A helical minibinder and its variants against ribosomal protein uS17

The starting design is a 65-residue minibinder that lays two helices across the β-strands of its target, small ribosomal subunit protein uS17 from the Patescibacteria group. All structures and binding effects described here are computed, and would need confirming by experiment.

Target sequence: MPKRVLRGVVVSTKMAKTLIVAVDVFRAHPRYRKRYVVSKRYKVHSHTDEYRVGDVVEIVESRPVSKDKHWTVRAKVGEQSSPPETNEEPTI

Starting binder: GPATEEEKRMRRELRRNVLMILRLLREAIAREKSPRRRRMIERIFREYRRRERALARMIAEDAAQ

Structure prediction before any mutation:
């Protein structure tokens, strides 16, 4: 079957060759009136040290590298750089 | 209708996951030497904090059932 590709935000780079990536997932609740967004943590193998927290990356499902590492980073696709709509910075 | 016990457990698990993301982001903020990047990570932290608050509200509603 095709390998799954996900996009997420790097939230940790402190482990060697390993990223923690937060991926947003839509959940449909049978009785809740609207869908809600949840985030899952993925432990992701990285062949390089080029990634930093805040990078938006693509991760590809792979054969397990270890017991809990089934994903590999494929590419950086962006970074979080825009402020949220509700900016809390002071106004003049 | 009211949430099932399975749905209640799922929401608690999801909140625990977001709490771990917040902990990782707080650690990254503490280590980040660039003020620009630190502010970027703080914005990401606030976004996940908002999601955690929403999950906490749902969990409180579950407990009222």
């Amino acid at each position: 079957m095709p390998k799954r590709v996900l996009r997420g935000v790097v939230v940790s780079t402190k482990m060697a060759k390993t990223l923690i990536v937060a991926v947003d997932v839509f959940r449909a609740h049978p009785r809740y009136r609207k869908r809600y967004v949840v985030s899952k943590r993925y432990k992701v193998h990285s062949h390089t040290d080029e990634y930093r927290v805040g990078d938006v990356v693509e991760i590809v499902e792979s054969r397990p590298v270890s017991k809990d590492k089934h994903w590999t980073v494929r590419a950086k696709v962006g970074e979080q750089s825009s402020p949220p709509e509700t900016n809390e910075e002071p106004t003049i | 209708g009211p949430a099932t016990e399975e749905e209640k457990r799922m929401r608690r698990e999801l909140r625990r996951n977001v709490l771990m993301i917040l902990r990782l982001l707080r650690e990254a903020i503490a280590r980040e030497k660039s003020p620009r990047r630190r502010r970027m990570i703080e914005r990401i932290f606030r976004e996940y904090r908002r999601r955690e608050r929403a999950l906490a509200r749902m969990i409180a509603e579950d407990a009222a059932q």

The first helix supplies much of the interface. Its Leu14, Ile21, Leu24, Leu25 and Ala28 cover a largely nonpolar surface that includes target Val38, Ala22, Ile20, Val11 and Val53. Binder Asn17 and Met20 meet target Arg41, and binder Glu27 forms a salt bridge with target Lys14. The second helix runs back alongside, placing Ile41 on target Val53, and Met40, Arg43 and Ile44 against the target's tail around Gln80 and Pro83. Its Arg37 lies near target Arg52, and its Glu47 and Arg51 near target Asp24. Every substitution is made in the binder, and each variant is compared with its parent, the best design up to that point.

With glutamine in place of Met40 and leucine in place of Ile41, the design ranks worse. In the parent, these neighbours on the second helix rest against target Gln80 and Val53, respectively. Glutamine makes one contact more polar and leucine shifts the branch point of the other side chain. Either could loosen the packing, but the variant cannot be placed reliably on the target, so its contacts are unknown.

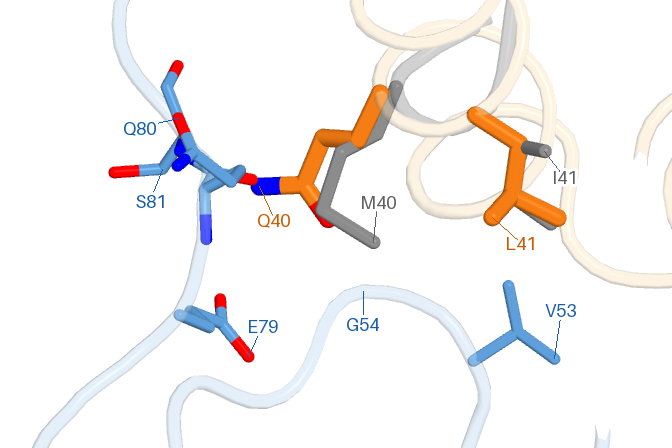
Glutamine in place of Met40 and leucine in place of Ile41, overlaid on the parent's pose near target Val53 and Gln80, with old side chains gray, new ones orange and target residues blue. Each close-up shows one of several predicted models, with close polar atoms joined by dashes; the text goes by what most predictions agree on, which may be fewer bonds.

Glycine in place of Arg37 is predicted to be harmful. The arginine lies against target Arg52, despite their shared charge, and hydrogen-bonds to the backbone of target Val53. No dependable pose emerges for the variant. Glycine removes the side chain entirely and is a poor helix former, so it may also weaken the start of the second helix.

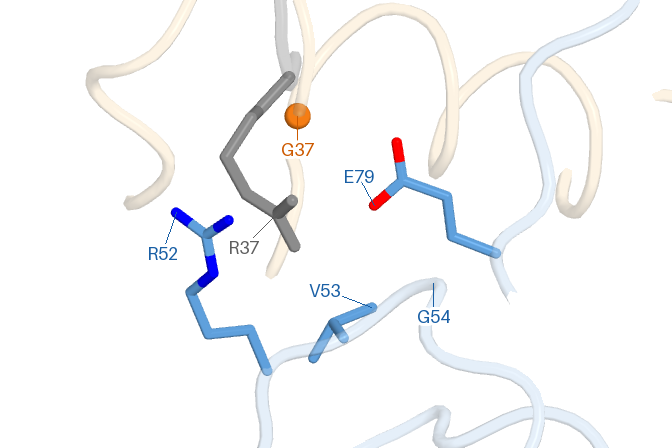
Glycine in place of Arg37, overlaid on the parent's pose beside target Arg52 and Val53.

Tryptophan in place of Met10 is predicted to be tolerated, ranking about level with the parent. The methionine, early in the first helix, touches target Arg27, whereas the tryptophan meets target Tyr36 and Val37 and the binder sits differently. The larger ring seems to trade one contact surface for another without net gain, and it is not carried forward.

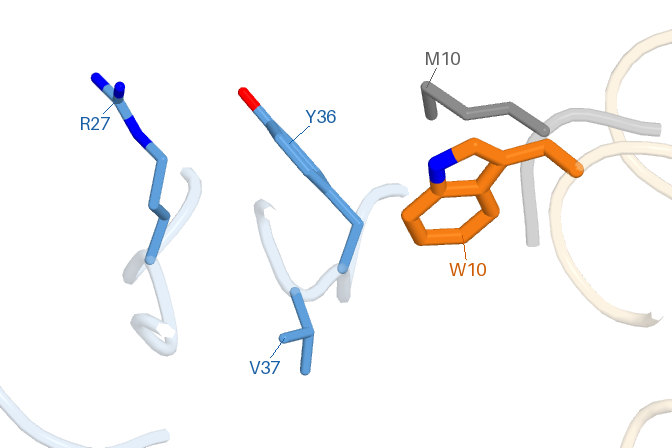
Tryptophan in place of Met10, with target Arg27, Tyr36 and Val37.

A variant with leucine in place of Ile21 and isoleucine in place of Ala28 is predicted to bind more weakly. The parent fits Ile21 against target Ala22 and Arg41, and Ala28 against target Val53. Both replacements are still hydrophobic, which suggests a problem of shape or bulk, though the variant's placement is too uncertain to say where.

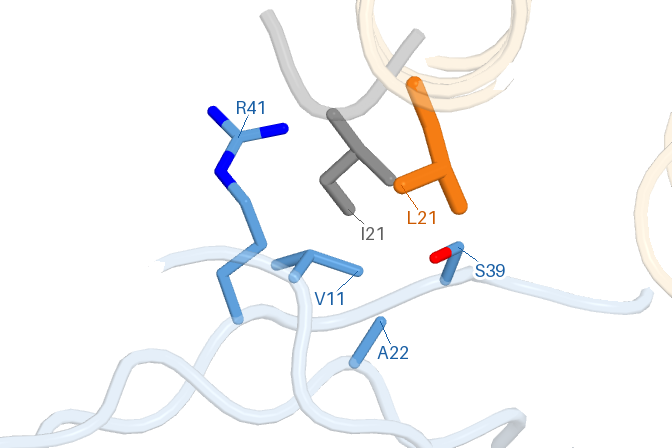
Leucine in place of Ile21, near target Val11, Ala22 and Arg41.

Leucine in place of Glu7, together with glutamate in place of Arg37, ranks worse. Binder Glu7 only grazes target His29 and Pro30. A glutamate at position 37 might be expected to suit target Arg52, but it cannot donate the arginine's hydrogen bond to the target backbone. The model settles on no clear arrangement, and the effects of the two substitutions cannot be separated.

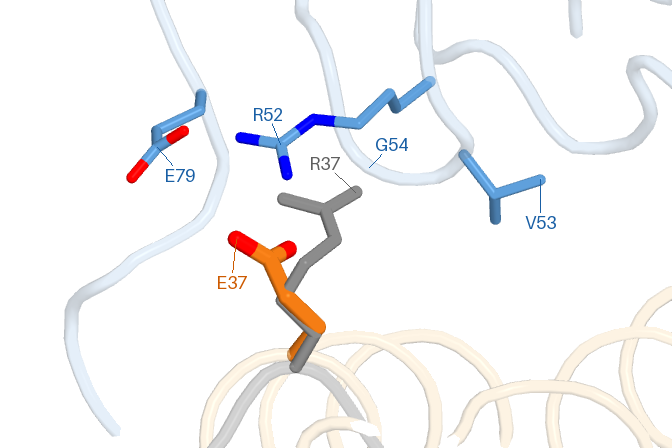
Glutamate in place of Arg37, overlaid on the parent's pose near target Arg52, Val53 and Glu79.

Putting valine in place of Leu24 and methionine in place of Ala28 is predicted to be damaging. These positions lie a turn apart on the first helix, where Leu24 reaches target Ser12 and Ile20 and Ala28 faces target Val53. Valine may fall short while methionine crowds its site, although there is no trustworthy pose to confirm either idea.

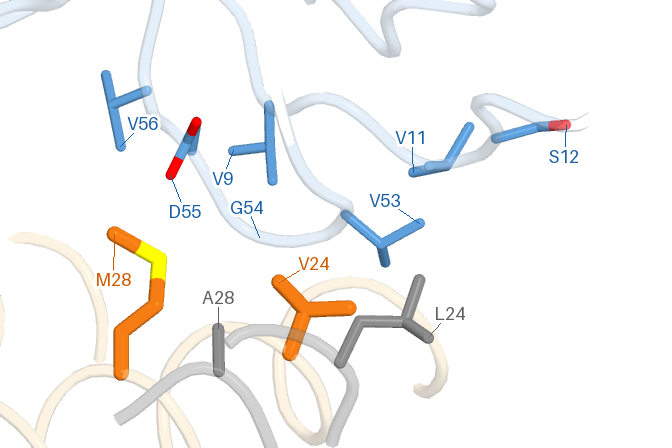
Valine in place of Leu24 and methionine in place of Ala28, with target Val11, Ser12 and Val53.

With phenylalanine in place of Glu47, the modelled interface improves. The glutamate holds a negative charge close to target Asp24, whereas the neutral ring lies against target Pro83. Binder Arg43 loses its contact with that proline, but binder Tyr48 now touches and hydrogen-bonds to target Asp24, and binder Arg37 gains a salt bridge to target Asp55. The benefit probably combines relief of repulsion with the favorable packing of an aromatic ring on proline. This variant becomes the parent.

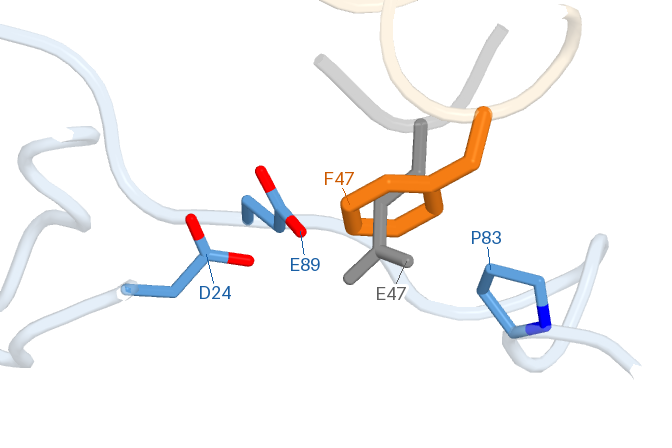
Phenylalanine in place of Glu47, with target Asp24 and Pro83.

Leucine in place of Arg37 and asparagine in place of Arg51 are together predicted to be advantageous. Position 37 gives up its backbone hydrogen bond and its salt bridges to target Asp55 and Glu79, leaving a leucine that just brushes target Arg52. Position 51 keeps its contact with target Val37 but loses its polar links to target Asp24 and Ser39. Elsewhere, binder Arg31, Tyr48 and Met58 gain packing against target Lys14, Val9 and Tyr36, respectively. Leucine removes the like charge beside target Arg52 and, unlike glycine, favors a helix, which may help offset the lost bonds. Neither substitution can be credited alone, and both are carried forward.

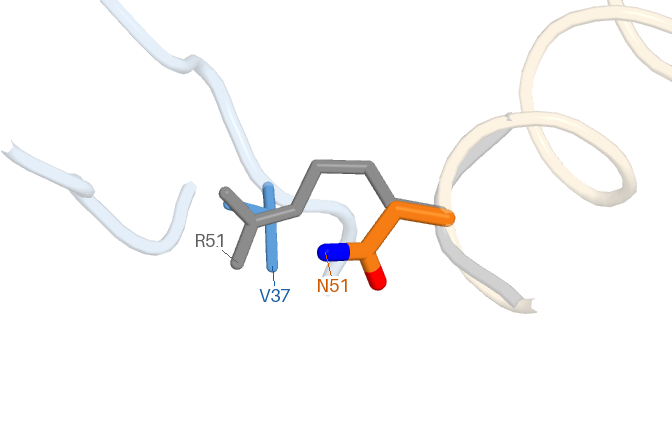
Asparagine in place of Arg51 beside target Val37, with the parent superposed on the variant's pose.

The design ranks worse with tyrosine in place of Arg31 and methionine in place of Leu55. Binder Arg31 lies along target Lys14, and the tyrosine removes that pairing of like charges but finds no lasting contact. Methionine meets target Tyr36 more fully than leucine does. The packing lost on the first helix may outweigh that gained on the second.

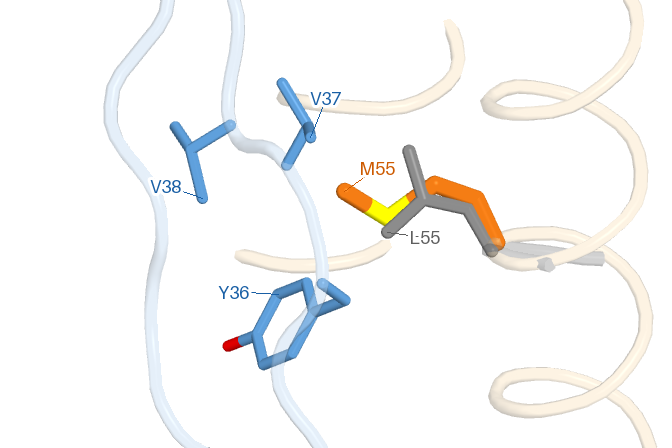
Methionine in place of Leu55, near target Tyr36, Val37 and Val38.

Leucine in place of Glu27 is predicted to be very harmful. The parent's glutamate pairs with Lys14 in a target loop, a salt bridge that leucine cannot make, and the variant has no well-defined position on the target. Since this is the only change, the acid appears important here, perhaps also because it offsets the positive charge of binder Arg31 near the same lysine.

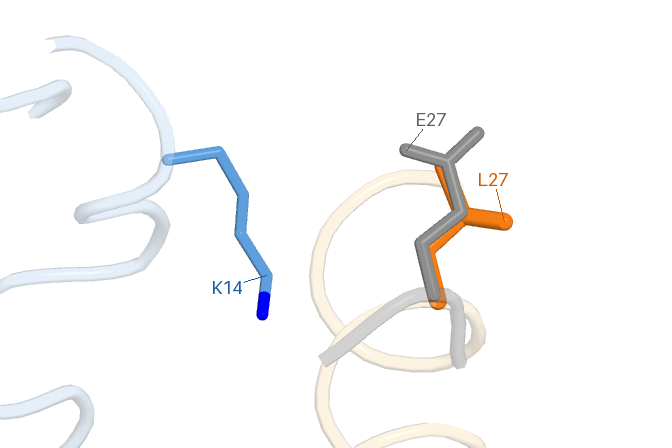
Leucine in place of Glu27, beside target Lys14.

With leucine in place of Phe47 and lysine in place of Leu55, the design is predicted to bind much more weakly. Leucine lacks the flat face that phenylalanine offers target Pro83, and lysine brings a charge to a position at the fringe of target Tyr36. Loss of the ring is a plausible cause, but the changes come together and yield no reliable complex.

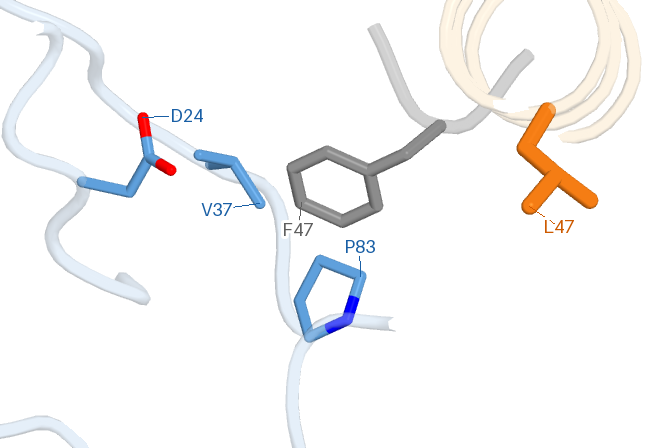
Leucine in place of Phe47, overlaid on the parent's pose near target Asp24, Val37 and Pro83.

Tyrosine in place of Ala28, combined with lysine in place of Arg50, ranks far worse. Binder Arg50 has no persistent partner on the target, and lysine preserves its charge. Suspicion therefore falls on the tyrosine, a large ring where only a methyl group faces target Val53 in the parent. Crowding remains an inference, as the variant's pose is unresolved.

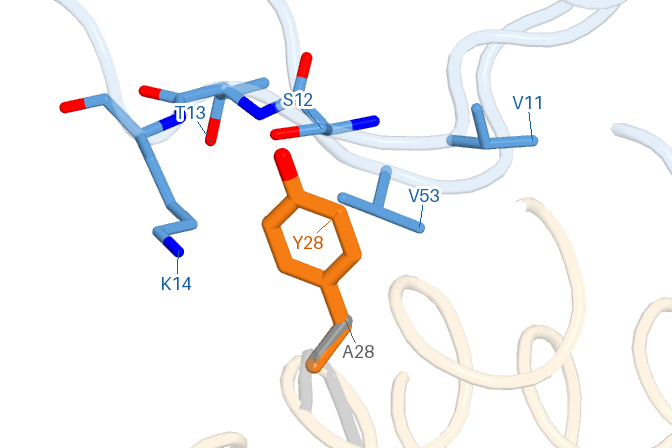
Tyrosine in place of Ala28, overlaid on the parent's pose near target Val11, Lys14 and Val53.

With valine in place of both Leu25 and Met40, the modelled interface deteriorates sharply. Position 25 still touches target Val11. Position 40 exchanges target Gly54 and Glu79, its partners in this parent, for target Ser81, and binder Ile44 loses target Gln80. Valine is shorter and less suited to a helix than either original residue, so looser packing is plausible, although these modest contact changes do not fully explain so large a loss.

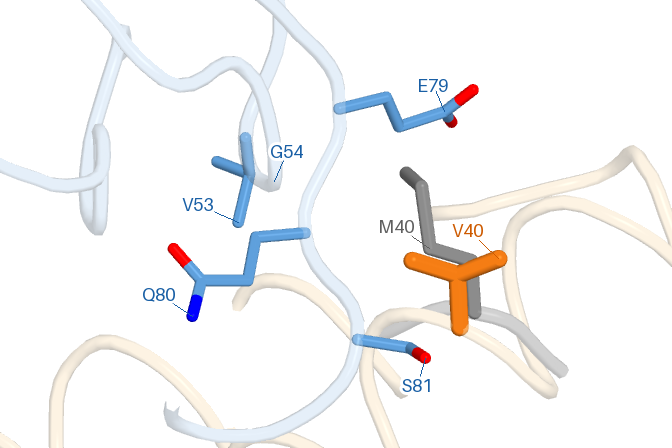
Valine in place of Met40, with target Gly54, Glu79, Gln80 and Ser81.

Glutamine in place of Met20 and serine in place of Phe47 are together predicted to be highly damaging. In the parent, the methionine flanks target Arg41 and the phenylalanine covers target Pro83. The model cannot place this variant with any certainty. Each helix trades a nonpolar contact for a polar side chain, and either exchange could account for the result.

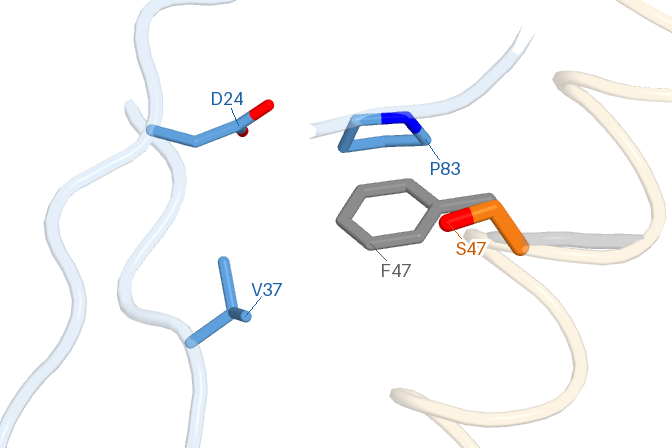
Serine in place of Phe47, overlaid on the parent's pose near target Asp24 and Pro83.

A variant carrying leucine in place of Val18 and isoleucine in place of Ala28 ranks far worse. Binder Val18 makes only glancing contact with target Ser39, while Ala28 sits directly on target Val53. No convincing pose results, as with the earlier variants that enlarge position 28. That pattern suggests a tight space, though each of these variants carries a second substitution.

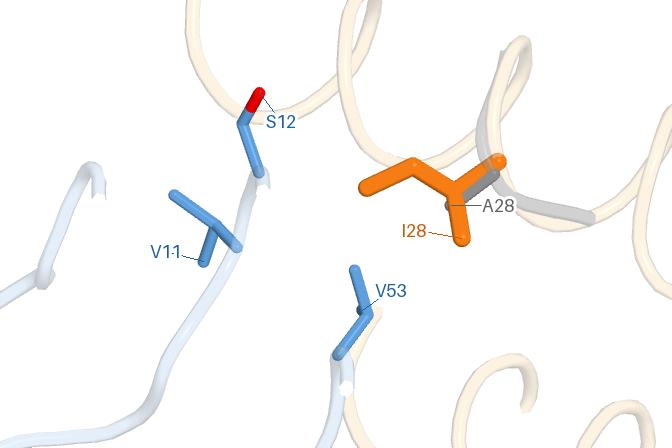
Isoleucine in place of Ala28, overlaid on the parent's pose near target Val11, Ser12 and Val53.

With glutamate in place of both Asn17 and Met58, the design is predicted to bind much more tightly. The asparagine already hydrogen-bonds to target Arg41. Glutamate forms a salt bridge with that arginine, hydrogen-bonds to its backbone, and lies against both it and target Lys40. At position 58, the methionine's contacts with target His29 and Tyr36 disappear, and binder Tyr48 and Asn51 lose their packing against target Val9 and Val37. Matching an acid to this basic stretch of strand is the likelier source of the gain, though a contribution from Glu58 cannot be excluded. Both glutamates pass into the new parent.

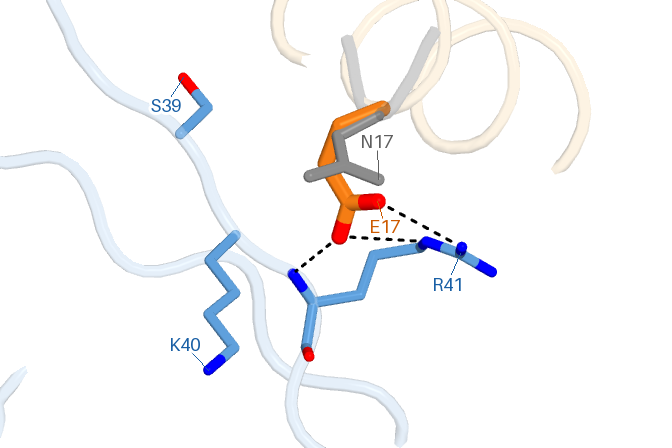
Glutamate in place of Asn17, with target Ser39, Lys40 and Arg41.

Lysine in place of Glu7, along with isoleucine in place of Leu24, is predicted to be very harmful. In this parent, Glu7 forms a salt bridge with target Arg31, whereas lysine shares the arginine's charge and finds no stable partner. At position 24, isoleucine keeps target Val11 but exchanges target Ser12 and Ile20 for Val53, and the binder's pose changes. Both the charge reversal and the altered branching could contribute.

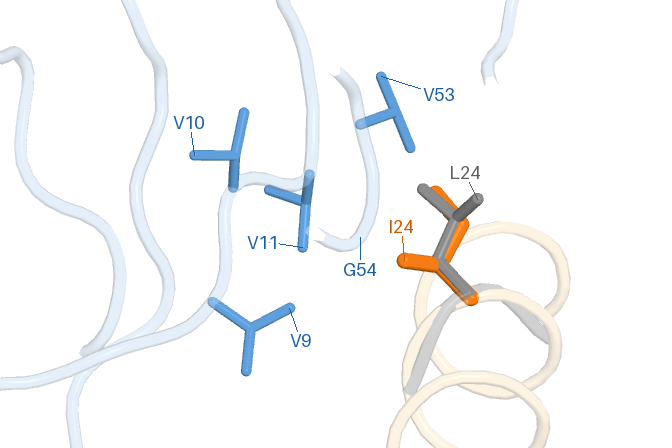
Isoleucine in place of Leu24 near target Val11 and Val53, with the parent superposed on the variant's pose.

With asparagine in place of Glu17 and aspartate in place of Ser34, the modelled interface deteriorates greatly. The restored asparagine hydrogen-bonds to the backbone of target Ser39 but lacks the glutamate's hold on target Lys40 and Arg41. Position 34, in the loop between the helices, makes no sustained target contact with either side chain. Because Glu58 is still present, the result strengthens the case for Glu17, although an indirect effect of the loop change remains possible.

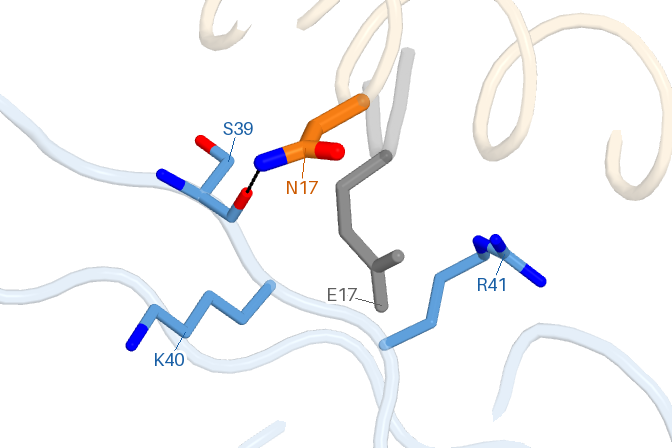
Asparagine in place of Glu17, with target Ser39, Lys40 and Arg41.

Aspartate in place of Glu7, paired with phenylalanine in place of Leu25, ranks far worse. Aspartate keeps the negative charge but has less reach toward target Arg31, and phenylalanine may be too bulky for the leucine's site on target Val11. The predicted arrangement is too uncertain to distinguish these explanations.

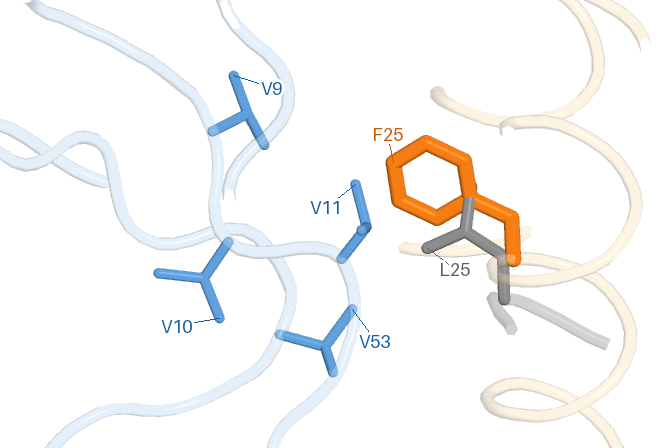
Phenylalanine in place of Leu25, near target Val9, Val11 and Val53.

The best design overall carries glutamate in place of Asn17, leucine in place of Arg37, phenylalanine in place of Glu47, asparagine in place of Arg51 and glutamate in place of Met58. It ranks far better than the starting design, and its interface is predicted with confidence.

Final binder: GPATEEEKRMRRELRREVLMILRLLREAIAREKSPRLRRMIERIFRFYRRNERALAREIAEDAAQ

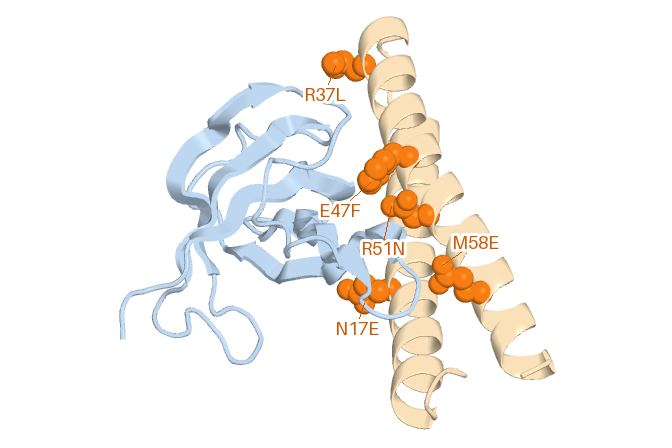
The final complex, with the target pale blue, the binder pale orange and the side chains that differ from the start shown as orange spheres.

Against this target, the predictions favor a first helix with a closely fitted hydrophobic face flanked by acids. Binder Glu17 pairs with target Arg41, Glu27 with target Lys14, and Glu7 with target Arg31. The evidence is most direct for Glu27, strong for Glu17 and only suggestive for Glu7. On the nonpolar face, Leu14 meets target Val38, Met20 and Ile21 lie against target Arg41, Leu24 and Leu25 cover target Val11, and the small Ala28 fits against target Val53.

On the second helix, the predictions favor an aromatic ring at position 47 against target Pro83, with Tyr48 hydrogen-bonding to target Asp24 and the nonpolar Met40 and Ile41 beside target Gly54 and Val53. The neutral pair Leu37 and Asn51 is preferred to the original arginines, even at the cost of salt bridges. The predictions argue against an acid at position 47, glycine at 37 and loss of the acid at 27. On the less certain evidence of paired substitutions, they also argue against enlarging Ala28 or reshaping the side chains at 21, 24, 25, 40 and 41, where hydrophobicity alone does not seem to ensure a fit.